# Designing a minibinder for a DUF2642 protein

The target is a DUF2642 domain-containing protein from Paenibacillaceae, possibly just one domain of it. Its site combines a strand available for backbone pairing with a neighbouring helix and loops.

Target sequence: MPVENYQECIPVQAIKFEGMEPTHIQEIVGFVGLPISIDYTPSGLKLRVIRNALDVLVANVGEFIVKNTEGKLFVMTQAAFEARYTKVTA

Starting 68-residue binder: GFHFFFQKGKFDPKIRYRFLKLLDRLFKDPEDKEVARQLYELLKQNPDFASKAQPPPSFYEHLERVLQ

The two are predicted to dock like this:
């Protein structure tokens, strides 16, 4: 019998941080459910998700904020996210 | 840089929307006097919003400088 490849599918929810459009920021605020800060820096616009004083996620424009099935949040580059996940279509 | 805080259910959504829209405009043109004036007035007229979003002193200094 030949060796064959198998893969486990792991569902996530995610939102791409695309910029400062107010409706988009409101969607992010609703998605994360934690305090966020919007930070205008010389290196660009950053969004911070505040889990606690010592534990802050940082997303640059174009990066994905990802929530796993346990409700844990992560930030991934677009390239890393797209290499690992595909959008579920109806 | 300037930091502003937001959280679900802590802010009047109409004031948050207006603030974010004005911030986006100010980021694109930091010397725009009309945008700076509207931001300053919005924060002065909505102290509860201002205390929660916590604009840093440097932000208020920037607005005041532009408006002079």
């Amino acid at each position: 019998m030949p060796v064959e490849n198998y893969q486990e599918c792991i569902p996530v929810q995610a939102i791409k941080f695309e910029g400062m459009e107010p409706t988009h920021i409101q969607e992010i605020v609703g998605f994360v459910g934690l305090p966020i800060s919007i930070d205008y820096t010389p290196s660009g616009l950053k969004l911070r998700v505040i889990r606690n004083a010592l534990d802050v996620l940082v997303a640059n424009v174009g990066e994905f904020i990802v929530k796993n099935t346990e409700g844990k949040l992560f930030v991934m580059t677009q390239a890393a996210f797209e290499a690992r996940y595909t959008k579920v279509t109806a | 840089g300037f930091h502003f805080f937001f959280q679900k259910g802590k802010f009047d959504p109409k004031i948050r929307y207006r603030f974010l829209k004005l911030l986006d405009r100010l980021f694109k043109d930091p010397e725009d006097k009309e945008v700076a004036r509207q931001l300053y007035e919005l924060l002065k007229q909505n102290p509860d919003f201002a205390s929660k979003a916590q604009p840093p002193p440097s932000f208020y200094e920037h607005l005041e400088r532009v408006l002079q």

Binder residues Phe2, Phe4 and Phe6 form backbone hydrogen bonds with target Tyr40, Ile38 and Ile36, while the binder's first helix covers target Met20, Pro22 and Ile25. All structures and outcomes here are model predictions, untested by experiment. Each round makes replacements in the best binder so far, the running best.

## The paired strand and first helix

Problem 1. Binder Phe6, Leu23 and Phe27 rest against target Ile38, Met20 and Tyr40, respectively. Which way does predicted binding move with glutamine in place of Phe6, valine in place of Leu23 and isoleucine in place of Phe27?

Solution. Downward, and no reliable pose emerges. Each replacement removes nonpolar surface, probably weakening the packing, but their effects cannot be separated.

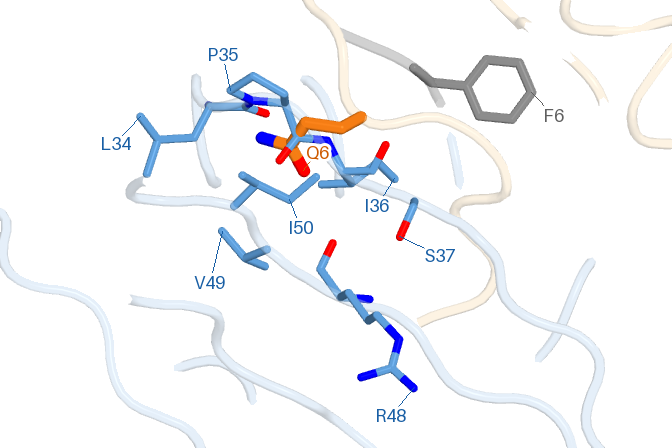
Glutamine in place of Phe6, overlaid on the earlier pose, with the old side chain gray, the new one orange and target residues, including Ile36 and Ser37, blue. Only one of the repeated predictions is pictured each time, with dashes for its possible hydrogen bonds; the text follows the consensus of the predictions, so the two can differ.

Problem 2. Binder Asp24 touches target Met20. Should histidine in place of Asp24 leave binding intact, or change it?

Solution. It is predicted to change it greatly for the better, and this becomes the running best. Histidine keeps the contact. Binder Gln7 gains a hydrogen bond to the target's Gly33 backbone, and binder Arg16 and Tyr17 engage target Gln26. A mostly neutral ring plausibly suits methionine better than a carboxylate does.

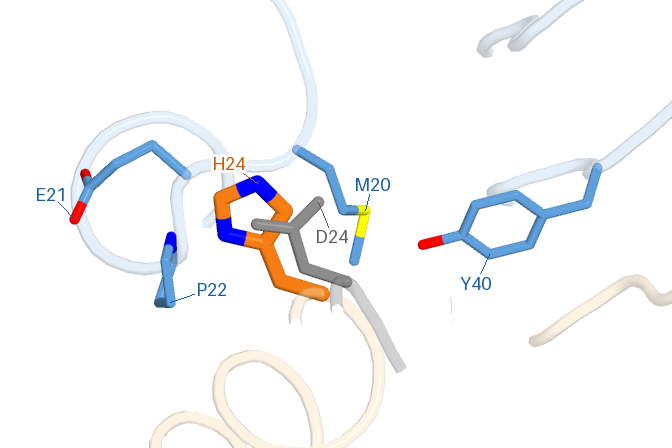
Histidine in place of Asp24, near target Met20, Glu21 and Pro22.

Problem 3. Binder Phe5 touches target Ser37 and Ile50, binder Gln7 bonds to target Gly33, and binder Phe27 meets target Tyr40. Is binding lost with glutamine in place of Phe5, asparagine in place of Gln7 and tyrosine in place of Phe27?

Solution. Yes, predicted binding declines sharply, leaving the pose uncertain. Added polarity may disrupt packing, and the shorter asparagine may not reach the target's backbone.

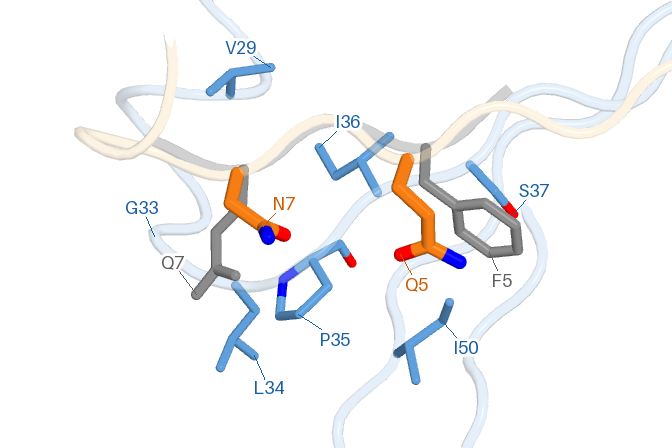
Asparagine in place of Gln7 and glutamine in place of Phe5, near target Gly33, Ser37 and Ile50.

Problem 4. Binder Phe4 and Phe27 touch target Tyr40, while binder Leu20 sits among target Met20, Pro22 and Ile25. Is binding better, worse or the same with isoleucine in place of Phe4, valine in place of Leu20 and aspartate in place of Phe27?

Solution. Far worse, by prediction, and the binder cannot be placed confidently. Smaller side chains probably leave gaps, and burying aspartate's charge is costly.

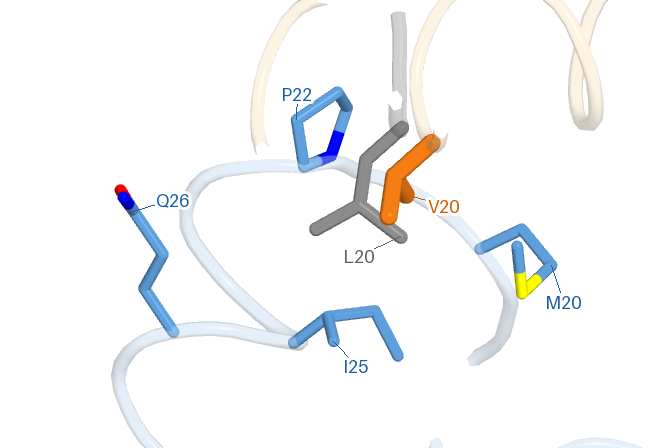
Valine in place of Leu20, near target Met20, Pro22 and Ile25.

Problem 5. Assume histidine in place of Phe5, which covers target Ser37 and Ile50, and asparagine in place of Gln45, a second-helix residue without lasting target contact. Is binding predicted to drop?

Solution. Yes, steeply, with no dependable pose. The more polar ring may suit target Ile50 poorly here, though asparagine could also weaken the helix.

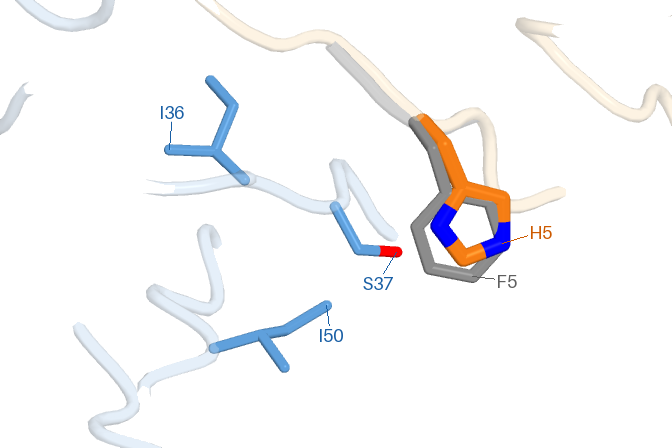
Histidine in place of Phe5, near target Ile36, Ser37 and Ile50.

Problem 6. Binder Phe6 meets target Ile38, binder Arg16 bonds to target Gln26, and binder Tyr17 touches target Pro22 and Gln26. Characterise the outcome of tyrosine in place of Phe6, lysine in place of Arg16 and asparagine in place of Tyr17.

Solution. Severely impaired predicted binding, without a trustworthy pose. A buried hydroxyl, a lost hydrogen bond or a missing ring could each contribute.

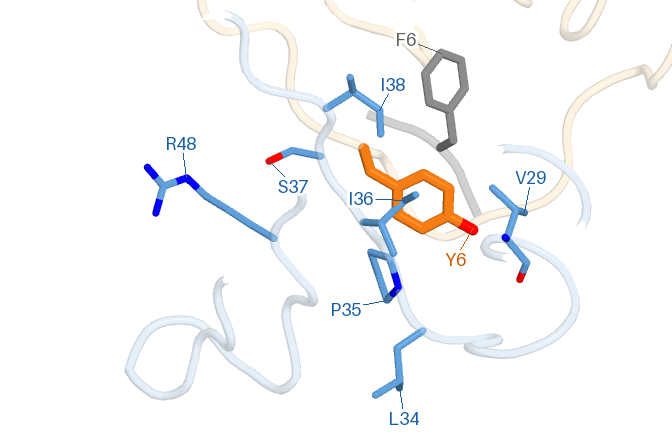
Tyrosine in place of Phe6, overlaid on the earlier pose near target Val29, Ile36 and Ile38.

## Around the target's helix

Problem 7. Binder Tyr17 touches target Pro22 and Gln26, while Leu26, in the same binder helix, has no steady target partner. Which way does predicted binding move with phenylalanine in place of both?

Solution. Upward, giving a new running best. Binder Phe17 keeps the packing but loses a backbone hydrogen bond to target Gln26. Binder Phe6 adds packing against target Ile36, and binder Phe27 against target Met20 and Ile38. The helix may settle more snugly, through either replacement or both.

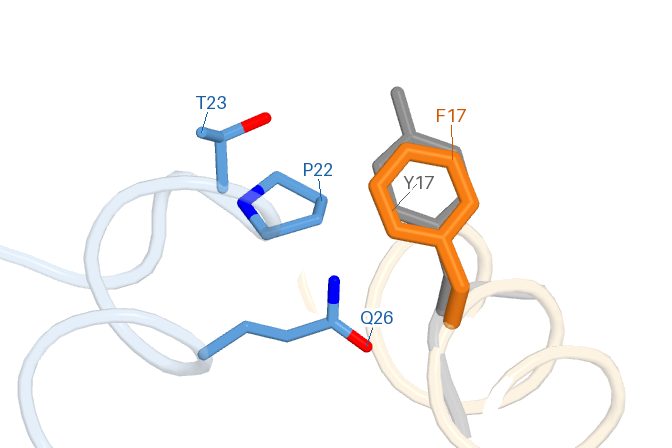
Phenylalanine in place of Tyr17, near target Pro22, Thr23 and Gln26.

Problem 8. Lys21, in the binder's first helix, leans on target Pro22. Should glutamate in place of Lys21 leave binding intact, or change it?

Solution. Predicted binding stays roughly intact, and the running best keeps lysine. The contact survives the charge reversal, suggesting that it relies on the side chain's carbon stem.

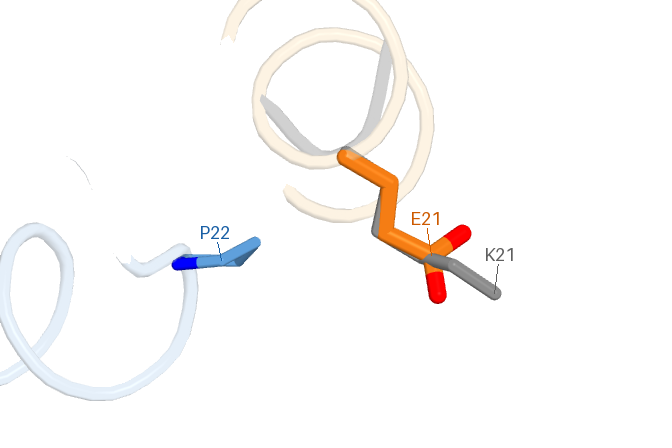
Glutamate in place of Lys21, beside target Pro22.

## The strand's two faces

Problem 9. Binder Phe5 covers target Ser37 and Ile50, and binder Lys21 touches target Pro22. The binder's own Tyr40, in its second helix, makes no steady target contact. Is binding lost with histidine in place of Phe5 and glutamate in place of both Lys21 and Tyr40?

Solution. Yes, predicted binding falls sharply. Histidine only grazes the target, and binder Gln7 loses target Gly33 and Leu34. The strand may be loosening, though no single replacement can be blamed.

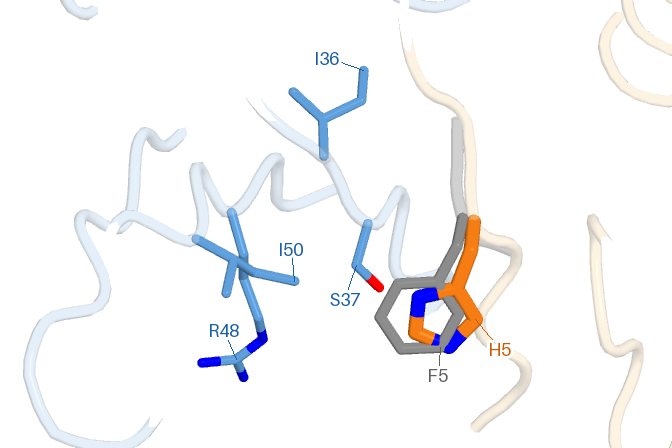
Histidine in place of Phe5, near target Ser37, Arg48 and Ile50.

Problem 10. Binder Phe6 nestles against target Ile36 and Ile38. Is tryptophan in place of Phe6 better, worse or the same for binding?

Solution. Far worse in the prediction, with no convincing pose. The double ring is probably too bulky for this hydrophobic space.

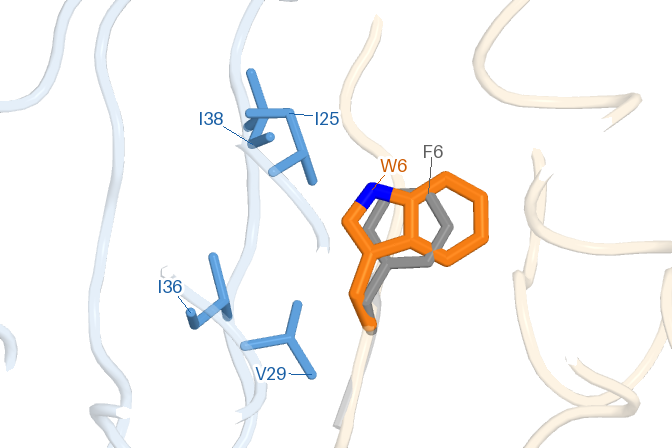
Tryptophan in place of Phe6, among target Ile25, Val29, Ile36 and Ile38.

Problem 11. Assume only histidine in place of Phe5, over target Ser37 and Ile50. Is binding predicted to drop?

Solution. Yes. Histidine keeps target Ser37 but loses Ile50, and binder Gln7, Phe27 and Pro30 each lose a contact. In this design, phenylalanine's packing seems to steady the wider interface.

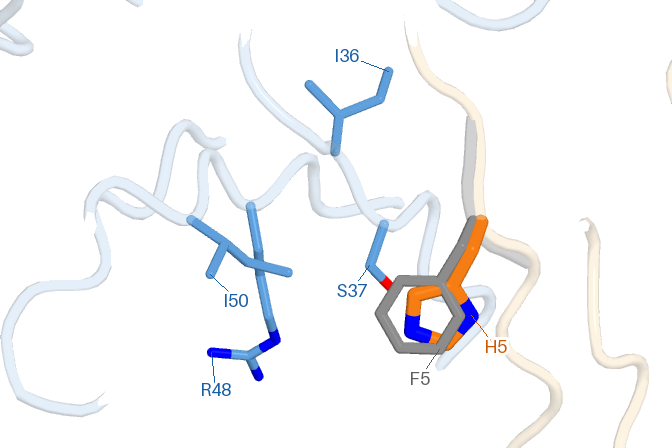
Histidine in place of Phe5, beside target Ser37 and Ile50.

## The strand and its surroundings

Problem 12. Binder Gly1 brushes target Tyr40 and Thr41, while binder Lys10, in a loop, has no lasting target contact. Which way does predicted binding move with glutamine in place of Gly1 and alanine in place of Lys10?

Solution. Downward. Glutamine adds a backbone hydrogen bond with target Tyr40, but binder Gln7 loses target Gly33 and Leu34, and binder Lys8 loses target Val29. A disturbed loop may outweigh the extra pairing.

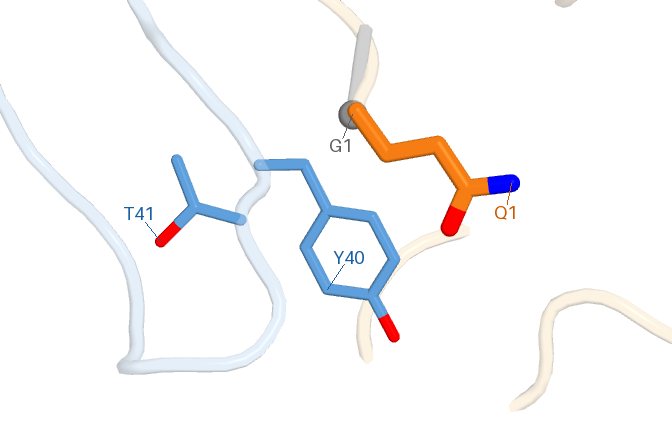
Glutamine in place of Gly1, near target Tyr40 and Thr41.

Problem 13. Lys33, in the binder's second helix, has no steady target partner. Should arginine in place of Lys33 leave binding intact, or change it?

Solution. Predicted binding remains essentially intact, and the running best stands. Arginine finds no partner either, although binder Phe27 loses target Ile38. Keeping the same charge away from the interface probably disturbs little.

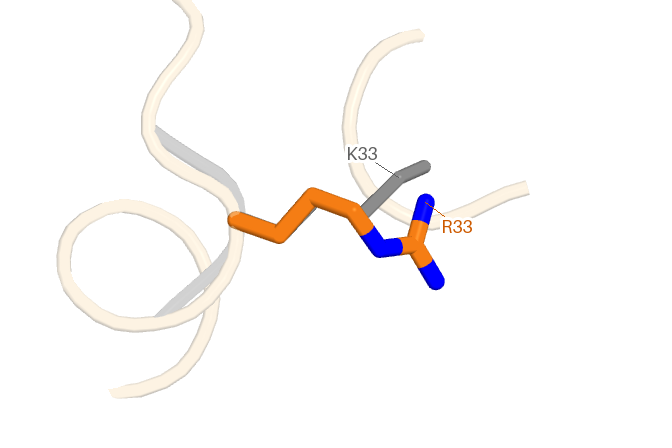
Arginine in place of Lys33, with no target residue close enough to draw.

Problem 14. Binder Gly1 skims target Tyr40 and Thr41, while binder Phe11 (loop) and Tyr40 (second helix) lack steady target contacts. Is binding lost with glutamine in place of Gly1, serine in place of Phe11 and glutamate in place of Tyr40?

Solution. No, predicted binding improves, and all three enter the running best. Glutamine again pairs with the backbone of target Tyr40, and binder Pro13 and Arg16 gain contacts with target Gln26. Since glutamine also appears in round 12, its companions probably matter.

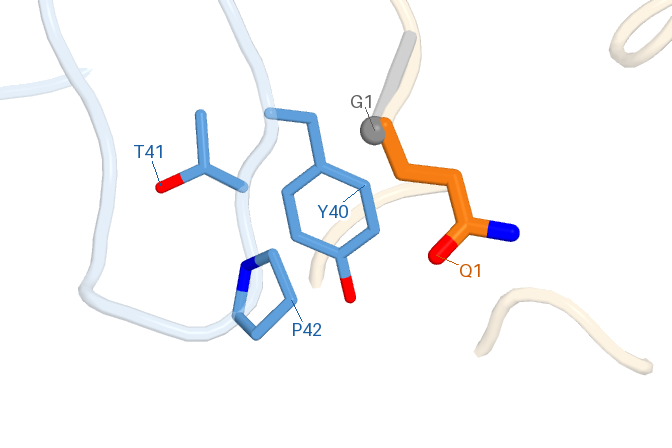
Glutamine in place of Gly1, near target Tyr40, Thr41 and Pro42.

Problem 15. Binder Arg16 lies against target Gln26 and hydrogen-bonds to it, while binder Lys44, in the second helix, has no steady target contact. Is binding better, worse or the same with glutamate in place of Arg16 and arginine in place of Lys44?

Solution. About the same, by prediction, so neither is kept. Glutamate also bonds to target Gln26, plausibly because an amide both donates and accepts hydrogen bonds. Binder Phe17 gains a contact, while binder Gln7 and His24 each lose one.

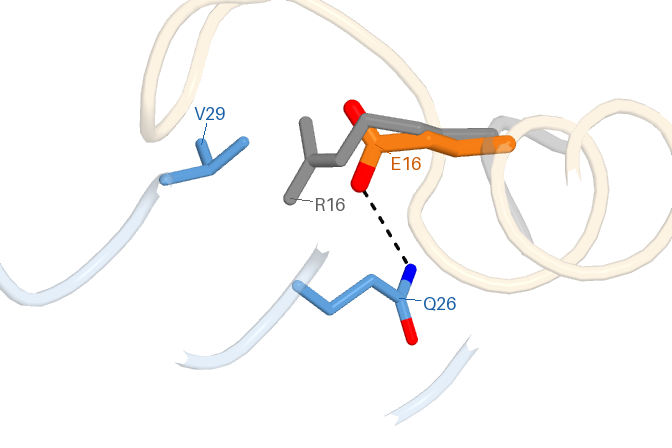
Glutamate in place of Arg16, near target Gln26 and Val29.

Problem 16. Binder Phe5 covers target Ser37 and Ile50. In the binder's loops, Lys8 touches target Val29 and Gly30, and Pro30 meets target Tyr40. Assume arginine in place of Phe5, leucine in place of Lys8 and isoleucine in place of Pro30. Is binding predicted to drop?

Solution. Yes, greatly. Arginine forms a salt bridge with target Asp39 but approaches the like-charged target Arg48, and isoleucine holds no steady contact. The strand slips two residues, pairing binder Phe4, Phe6 and Leu8 with target Tyr40, Ile38 and Ile36. That shift probably costs more than the salt bridge repays.

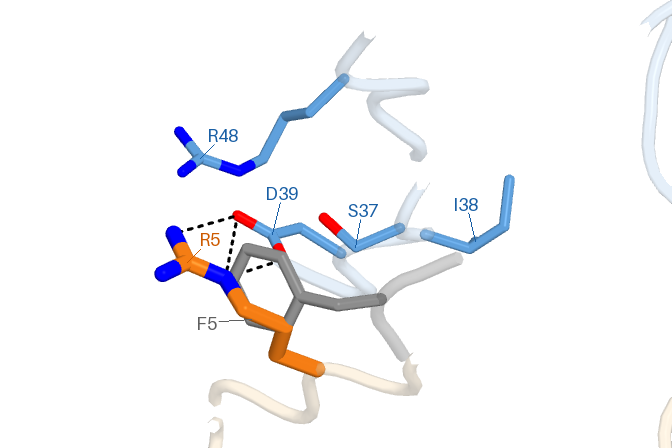
Arginine in place of Phe5, with the old binder overlaid on the new pose near target Ser37, Asp39 and Arg48.

Problem 17. Binder Phe5 still touches target Ser37 and Ile50. Characterise the outcome of histidine in place of Phe5 in the present running best.

Solution. Essentially unchanged predicted binding, so phenylalanine stays. Histidine retains only target Ser37, and binder His3 gains target Asp39. The wider losses of round 11 do not recur, perhaps because the replacements from round 14 steady the interface.

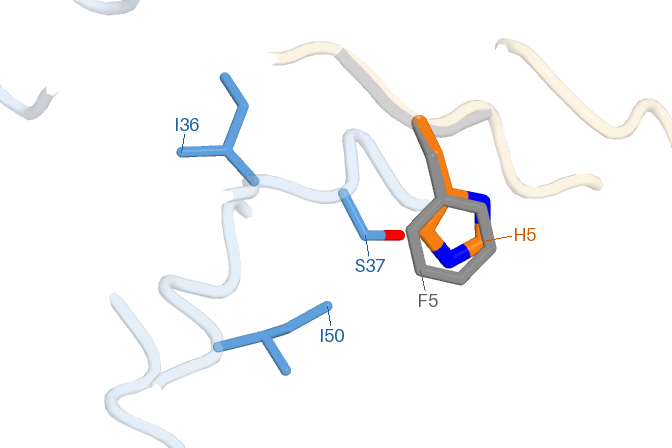
Histidine in place of Phe5, alongside target Ile36, Ser37 and Ile50.

## The whole interface

The overall best design, from round 14, is predicted to bind far better than the start. It carries Gln1, Ser11, Phe17, His24, Leu26's replacement Phe26, and Glu40.

Final sequence: QFHFFFQKGKSDPKIRFRFLKLLHRFFKDPEDKEVARQLEELLKQNPDFASKAQPPPSFYEHLERVLQ

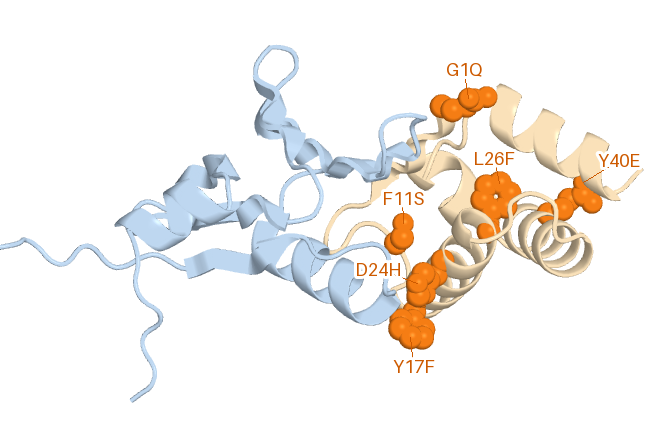
The final complex, with the target pale blue, the binder pale orange and side chains that differ from the start as orange spheres.

The predictions favor a binder strand paired in register with target Ile36, Ile38 and Tyr40. Phenylalanine suits binder position 6, against the isoleucines, and is the most dependable choice at position 5, where histidine is tolerated in only one background. Binder Gln7 reaches the backbone of the adjoining target loop.

On the binder's helix, they favor histidine over aspartate at position 24, with hydrophobic residues at 17, 20, 23 and 27 covering target Met20, Pro22, Ile25 and Tyr40, although those four are changed only in combinations. Binder positions 16 and 21 appear to accept either charge. The predictions argue against tryptophan at position 6, shrinking several hydrophobic contacts together, and gaining a salt bridge at the expense of the strand's register.